# Nanobody edits against a C-type lysozyme inhibitor domain

The target is a C-type lysozyme inhibitor domain-containing protein from Metallibacterium scheffleri, possibly one domain of the full protein. The site comprises strand residues, including Trp23, Glu34, Thr45 to Gly50 and Gln53 to Thr58, and loop residues such as Gly31, Ser32, Gly59, Trp61 and His73.

Target sequence: MRVDWADNRCAAQTGVGTAKFIWQVAQPVKGSTELYVRSPPGPQTLFAAGGQQGSAVTGAWVQAGQEFTLRTHDGRELAIVRMRYTPCQ

Starting nanobody: EVQLVESGGGLVQPGGSLRLSCAASGRTSSLYTMAWFRQAPGQEREFVAGIMWSYDTTLYADSVRGRFTNSRDNSKNTLYLQMNSLRAEDTAVYYCAASDREPGVALGGGPGFDYWGQGTLVTVSS

A model of the two together, with the target as the first chain:
């Protein structure tokens, strides 16, 4: 799973931003793949869904430290990404 | 193009039931996903329930799981939302949305859904 800041968000101290996620699962998938978000230690919330591959763009609510988990519909964890800011120019 | 028209909204008492319908017309054979969203006054639009045709998968927001049932007719032209055990917090304008995009959709109502209905109001009040 790959993620990029869609609005060129940098490591500003208090900002939220928009992120773009792209995933492609190497093994065959039956049913959906599901992308969850949480602000640790909080619960996961379903954000997006796809299949063998998928993509999604967030609203302007993503912060560094949030955790995105890609899962199969039956609960098999495929990938995890923790969001980080890039340095400001 | 795809056009979506919602119906079935109204006033209902707490604990009651309603069935919403979303009639799709136009290039409906190109659709991969249909979903229900809702927006209460002063709040952001939120995902309620969705069906992904290609994967035979139904998705629900946690707040409605077990109370709402999403379904469709065999022609893929109509999406239904059966709403049971309604609560005051379910009061909102309910929107039908559709996507012809593969491989996936954003359930937050962003660029993942290009087609939207005008909405139908559901009021849950005694």
């Amino acid at each position: 799973m790959r993620v990029d800041w869609a609005d060129n968000r940098c490591a500003a101290q208090t900002g939220v931003g928009t992120a773009k996620f792209i995933w492609q699962v190497a093994q065959p998938v039956k049913g959906s793949t599901e992308l969850y978000v949480r602000s640790p230690p909080g619960p996961q919330t379903l954000f997006a869904a796809g299949g063998q591959q998928g993509s999604a763009v967030t609203g302007a609510w993503v912060q560094a430290g949030q955790e995105f988990t890609l899962r199969t519909h039956d609960g098999r964890e495929l990938a995890i990404v923790r969001m980080r800011y890039t340095p400001c120019q | 193009e795809v056009q979506l028209v919602e119906s079935g909204g109204g006033l209902v008492q707490p604990g009651g039931s309603l069935r919403l319908s979303c009639a799709a017309s136009g290039r409906t054979s190109s659709l991969y996903t249909m979903a229900w969203f809702r927006q209460a006054p002063g709040q952001e639009r939120e995902f309620v329930a969705g069906i992904m045709w290609s994967y035979d998968t139904t998705l629900y927001a946690d707040s409605v799981r077990g109370r709402f049932t999403n379904s469709r007719d065999n022609s893929k032209n109509t999406l239904y939302l059966q709403m049971n055990s309604l609560r005051a917090e379910d009061t909102a304008v309910y929107y039908c949305a559709a996507s012809d995009r593969e491989p996936g959709v954003a359930l937050g109502g962003g660029p993942g859904f290009d087609y939207w209905g005008q909405g139908t109001l559901v009021t849950v009040s005694s």

All structures and binding outcomes here are computational predictions, untested by experiment. Numbering is sequential along each chain and follows no antibody scheme. Each variant is made from and compared with the baseline, the best design so far. The first baseline is the starting nanobody, which cannot be placed reliably on the target.

## Variant 1: Val105 to Phe, Leu107 to His

Introducing Phe105 and His107 into the binder's CDR3 loop gives a poorer predicted binder. Neither design docks convincingly, so contacts cannot explain the difference.

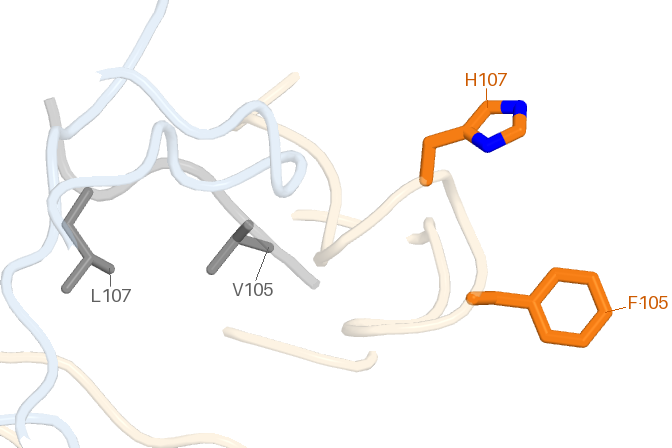
Val105 to Phe and Leu107 to His, with old side chains gray, new ones orange, and no target residue (blue elsewhere) near enough to draw. Dashes in these pictures mark polar contacts in a single prediction; the description keeps to bonds found in a majority of the models.

## Variant 2: Pro103 to Gly, Gly104 to Val

Gly103 with Val104 in CDR3 is computed to be favorable and becomes the baseline. A defined binding mode emerges: Val104 forms a backbone hydrogen bond with target Ala49, while Gly103 grazes target Ala49 and Gly50. Removing proline and shifting the flexible glycine may let the loop align with this strand, though the edits' contributions are inseparable.

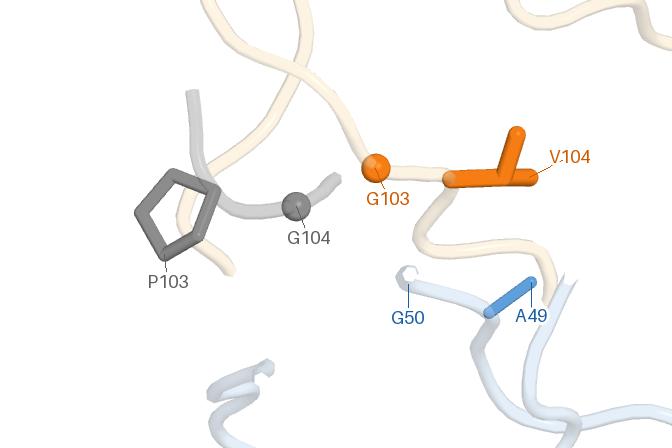
Pro103 to Gly and Gly104 to Val beside target Ala49 and Gly50.

## Variant 3: Ala106 to Phe

Phenylalanine at CDR3 position 106 is predicted to be advantageous and is carried forward. Like alanine, it contacts target Leu46 and bonds to the backbone of target Phe47, but its ring also covers Ala48 and Ala49, probably burying more nonpolar surface. In CDR2, Tyr55 gains contact with target Ser32 and Gly50, and Thr57 hydrogen-bonds to Ser32, although CDR3's Leu107 leaves target Thr45.

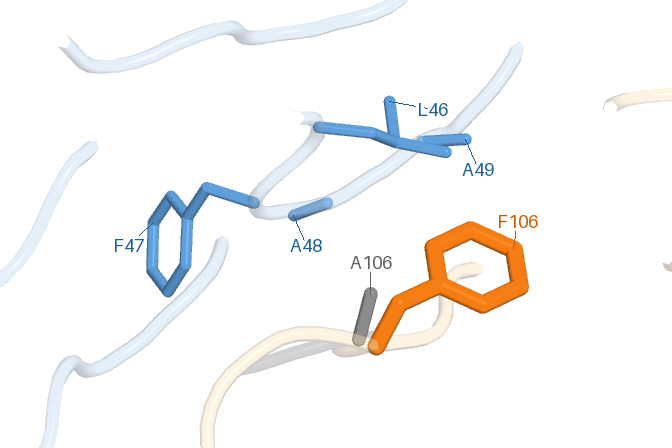
Ala106 to Phe with target Leu46, Phe47, Ala48 and Ala49.

## Variant 4: Phe106 to Leu, Leu107 to Tyr

The Leu106 and Tyr107 combination is computed to be unfavorable. Both positions keep their backbone bonds to target Phe47, and Tyr107 adds target Thr45 to its Phe47 and Trp61 contacts. Leu106, however, no longer reaches target Ala48 or Ala49, a loss that may outweigh the gain.

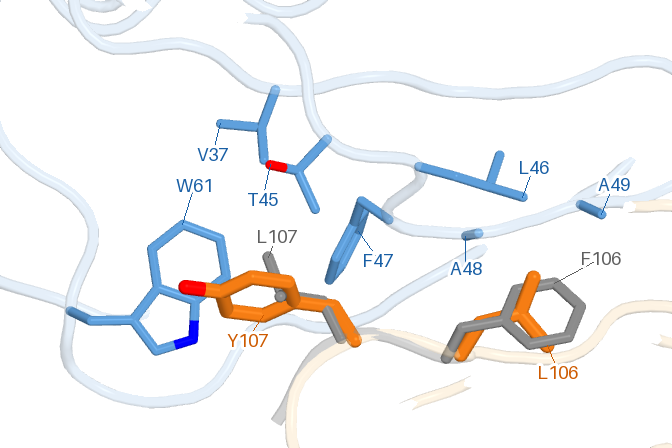
Phe106 to Leu and Leu107 to Tyr along target Thr45 to Ala49, with Trp61.

## Variant 5: Tyr55 to Leu, Leu59 to His

With Leu55 and His59 in CDR2, the nanobody is a poorer predicted binder. His59 still lies against target Glu34 and Leu46 and adds a hydrogen bond to Glu34, but Leu55 loses target Gly50. A flat ring may cover this glycine-rich patch better, though either edit could be responsible.

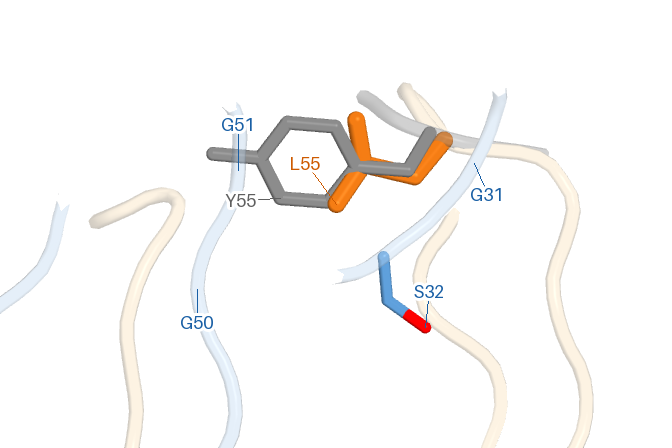
Tyr55 to Leu near target Gly31, Ser32, Gly50 and Gly51.

## Variant 6: Leu59 to Tyr, Leu107 to Ile

Pairing Tyr59 with Ile107 is predicted to be severely damaging. Tyr59 reaches target Ala49 and hydrogen-bonds to Ser32, while binder Thr57 loses its own bond to that serine. Ile107 retains the side-chain contacts but lacks the backbone bond to target Phe47, and binder Val105 shifts from Phe47 to Thr58. Both loops appear disturbed.

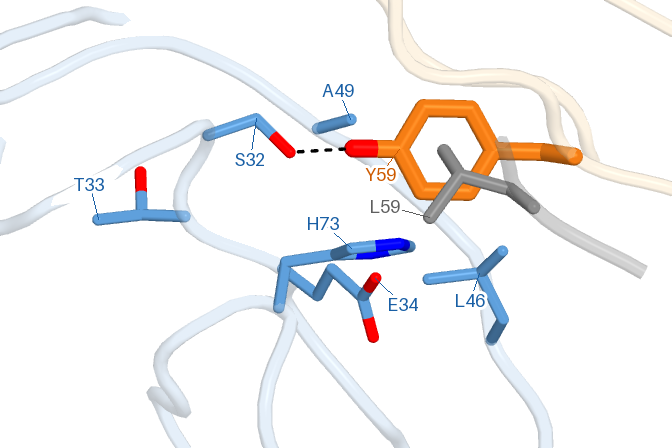
Leu59 to Tyr among target Ser32, Glu34, Leu46, Ala49 and His73.

## Variant 7: Thr57 to Ser, Val104 to Leu

Ser57 together with Leu104 is computed to be unfavorable. Ser57 still hydrogen-bonds to target Ser32 but no longer nestles against it or Gly31, perhaps for want of threonine's methyl group. Leu104 keeps the bond to target Ala49. New backbone bonds from binder Gly108 and Gly110 to target Val57, Gly59 and Trp61 do not compensate.

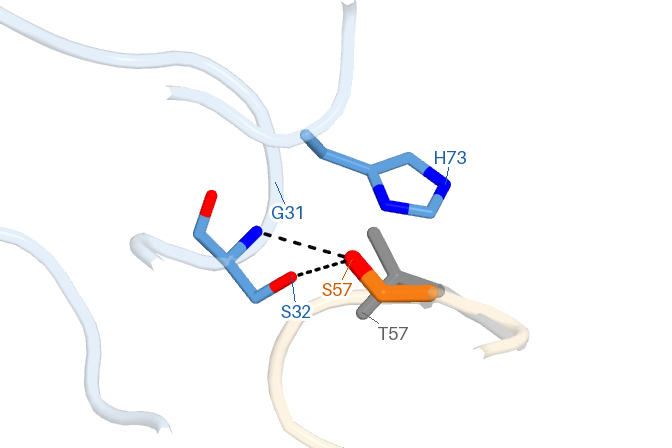
Thr57 to Ser beside target Gly31, Ser32 and His73.

## Variant 8: Thr57 to Leu, Leu107 to Ile

Leu57 plus Ile107 yields a much poorer predicted binder, with no reliable placement. The edits remove the hydroxyl that bonded to target Ser32 and reshape the side chain against target Phe47 and Trp61. This pair alone cannot show which matters more.

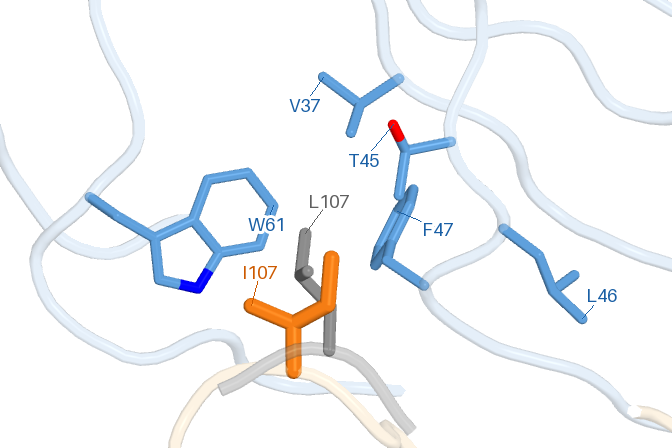
Leu107 to Ile near target Thr45, Leu46, Phe47 and Trp61.

## Variant 9: Thr57 to Ile, Leu59 to Tyr

Changing CDR2 to Ile57 and Tyr59 is predicted to be damaging. Ile57, branched like threonine but nonpolar, keeps target Gly31 and His73 yet loses Ser32. Tyr59 hydrogen-bonds to target Ser32 and Glu34, apparently an inadequate replacement, while binder Tyr55 leaves target Gly50 and binder Val105 leaves target Phe47.

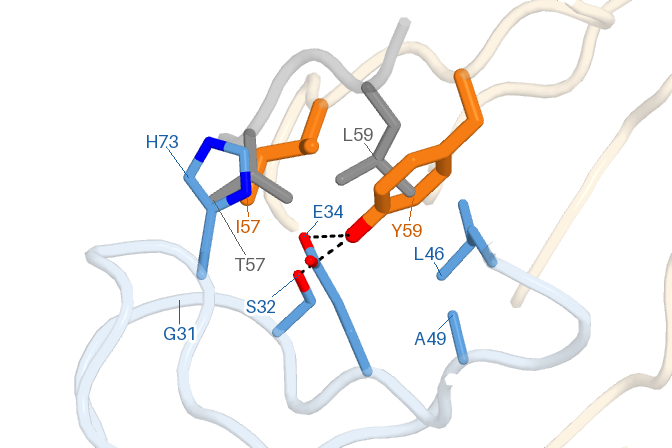
Thr57 to Ile and Leu59 to Tyr around target Gly31, Ser32, Glu34 and His73.

## Variant 10: Gly108 to Arg

Arginine at CDR3 position 108 is computed to be strongly unfavorable. Glycine has no stable target contact here, whereas arginine rests against target Trp61. That added contact does not account for the decline in this baseline.

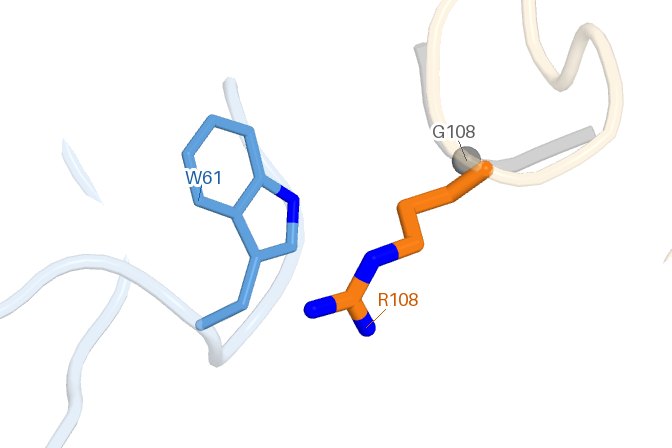
Gly108 to Arg next to target Trp61.

## Variant 11: Thr57 to Leu

Leu57 by itself is predicted to be highly damaging, and the binding mode again becomes uncertain. This edit is therefore sufficient to reproduce the collapse in variant 8. The niche formed by target Gly31, Ser32 and His73 seems to suit a compact side chain with a hydroxyl.

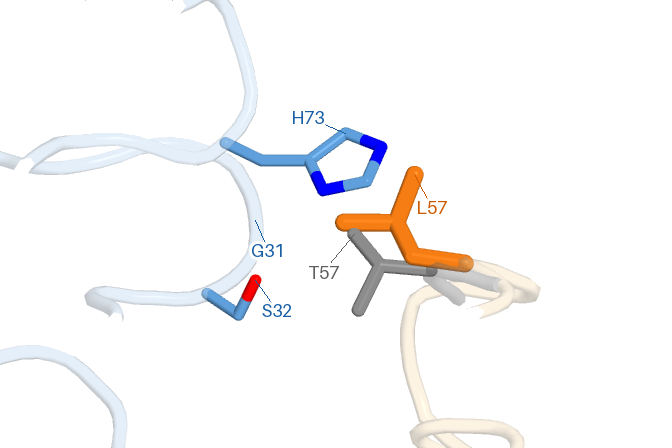
Thr57 to Leu with target Gly31, Ser32 and His73.

## Variant 12: Gly103 to Val

Valine at position 103 makes a better predicted binder and sets a new baseline. Where glycine only brushed the target, valine meets target Trp23, plausibly adding hydrophobic burial. Further along CDR3, Leu107 trades its backbone bond to target Phe47 for contact with Thr45 and Leu46, Val105 leaves target Ala56, and Gly108 gains a backbone bond to target Gly59.

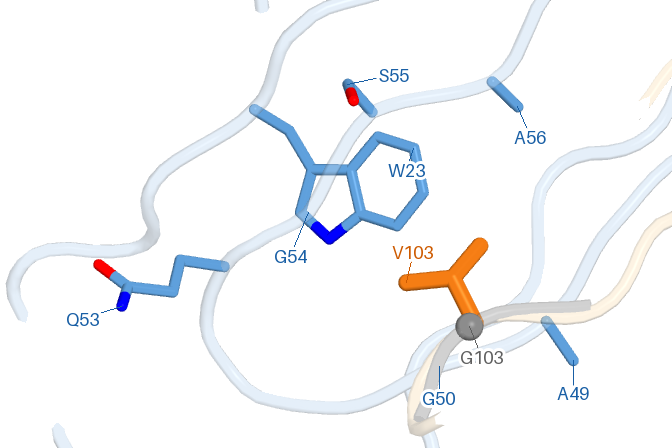
Gly103 to Val near target Trp23, Ala49, Gly50 and Gln53 to Ala56.

## Variant 13: Val105 to Tyr, Leu107 to Ile

Tyr105 combined with Ile107 is computed to be very unfavorable. Tyr105 extends from target Phe47 to Ala48 and Ala56 and hydrogen-bonds to the Val57 backbone. Ile107, however, loses target Thr45 and Leu46, and the binder's framework Phe47 also leaves Leu46. Isoleucine's branching near the backbone may fit poorly, but its effect is not isolated.

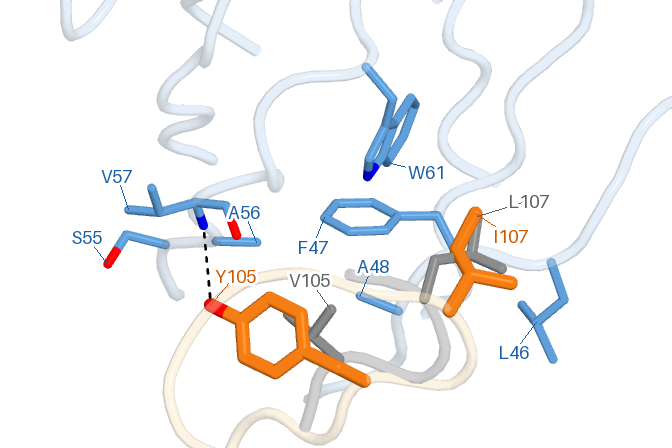
Val105 to Tyr and Leu107 to Ile with target Phe47, Ala56, Val57 and Trp61.

## Variant 14: Val105 to Ile, Phe106 to Tyr

Ile105 and Tyr106 together produce a far poorer predicted binder. Ile105 adds target Ala56 and Tyr106 keeps phenylalanine's contacts, so the contacts leave the drop unexplained. A hydroxyl on this nonpolar patch is one possible cost.

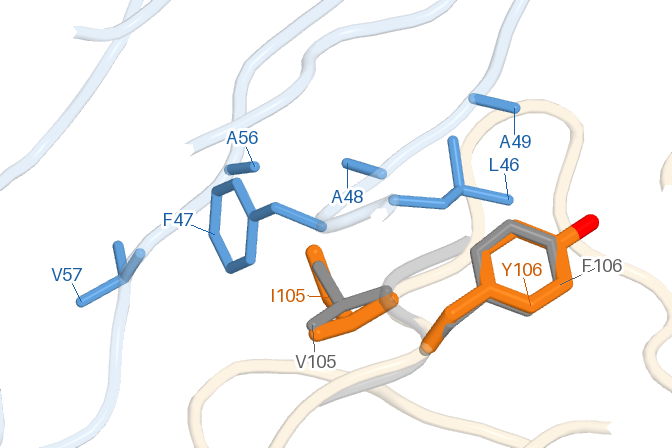
Val105 to Ile and Phe106 to Tyr by target Leu46 to Ala49 and Ala56.

## Variant 15: Asp100 to Glu

Glutamate at CDR3 position 100 is predicted to be tolerated, with essentially no change, and the baseline stands. Neither acidic side chain engages the target consistently, which probably makes the extra length immaterial.

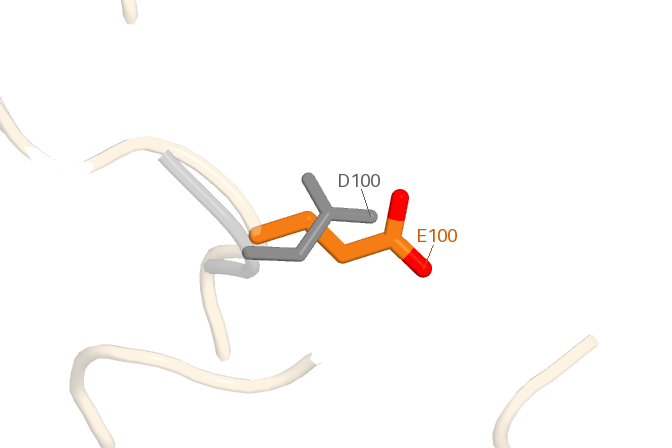
Asp100 to Glu, with no target residue close enough to appear.

## Variant 16: Gly108 to Arg, Gly110 to His

Arg108 with His110 in CDR3 is predicted to be advantageous, and both enter the baseline. Position 108 keeps its backbone bonds to target Gly59 and Trp61 and now also lies against Trp61. His110 preserves the backbone bond to target Val57, while binder Leu107 loses target Leu46.

Arg108 was damaging in variant 10, where that position began unanchored. Val103, His110 or both may let the loop accommodate it, so neither new residue earns sole credit.

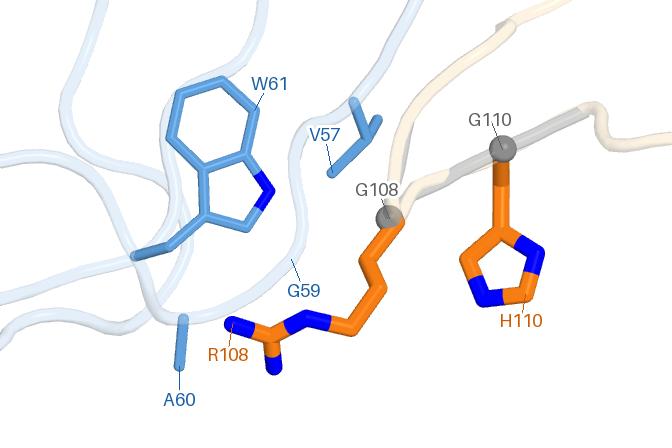
Gly108 to Arg and Gly110 to His near target Val57, Gly59, Ala60 and Trp61.

## Variant 17: Val104 to Phe, Leu107 to Val

Phe104 alongside Val107 is computed to be markedly unfavorable, leaving no dependable model of the complex. Previously, position 104 bonded to target Ala49 and Leu107 touched target Thr45, Phe47 and Trp61. Added bulk at 104 or reduced reach at 107 could unseat the loop.

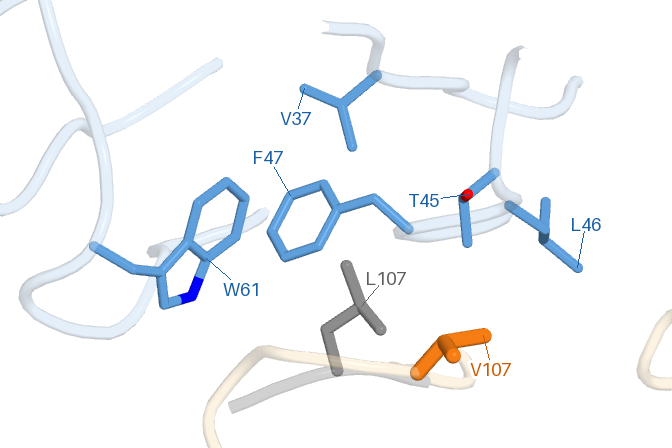
Leu107 to Val beside target Thr45, Leu46, Phe47 and Trp61.

## Variant 18: Leu59 to Tyr, Arg108 to Tyr

Tyrosines at 59 and 108 give a much poorer predicted binder. Tyr59 again bonds to target Ser32 while binder Thr57 loses that bond and its Gly31 contact, suggesting competition. Tyr108 stays on target Trp61 but loses the backbone bond to Gly59.

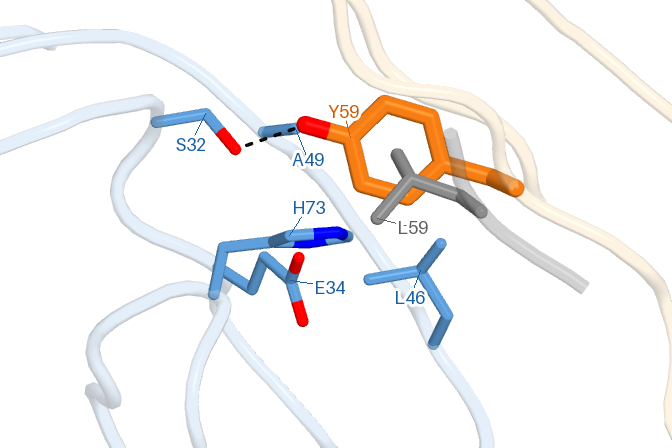
Leu59 to Tyr with target Ser32, Glu34, Leu46, Ala49 and His73.

## The final design

Variant 16 is the best overall, a far better predicted binder than the start, with a confidently modelled interface. It carries Val103, Val104, Phe106, Arg108 and His110.

Final sequence: EVQLVESGGGLVQPGGSLRLSCAASGRTSSLYTMAWFRQAPGQEREFVAGIMWSYDTTLYADSVRGRFTNSRDNSKNTLYLQMNSLRAEDTAVYYCAASDREVVVFLRGHPGFDYWGQGTLVTVSS

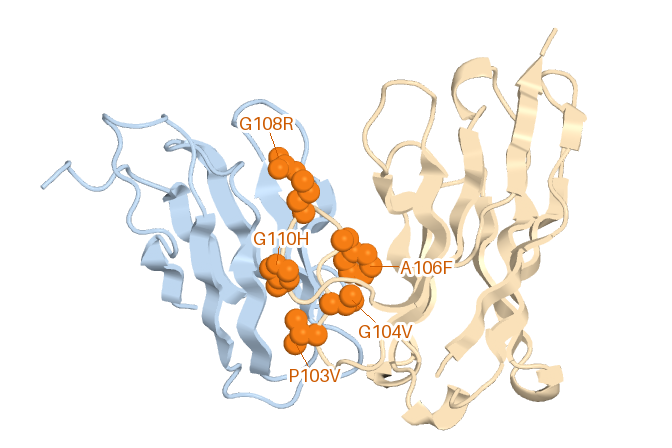
The final complex, with the target pale blue, the binder pale orange and changed side chains as orange spheres.

## What this target wants from a binder

The predictions favor a CDR3 held by backbone hydrogen bonds from positions 104, 106, 108 and 110 to target Ala49, Phe47, Gly59 and Val57, respectively. Nonpolar side chains complete the fit: Val103 on target Trp23, Val105 on Phe47, Phe106 across Leu46 to Ala49, and Leu107 against Thr45, Phe47 and Trp61. Arg108 on target Trp61 is favored only in the design that also has Val103 and His110.

In CDR2, they favor aromatic Tyr55 over the target's glycines, Thr57 with its hydroxyl on Ser32, and aliphatic Leu59 against Glu34 and Leu46. Binder Met52 and framework Phe47 add contact with target Ala49 and Leu46, respectively.

The clearest edit to avoid is leucine at 57. Tyrosine at 59, larger residues at 105 and replacements for Leu107 are also disfavored, though seen only in paired edits. Extra hydrogen bonds or contacts often bring no predicted benefit when established ones are displaced.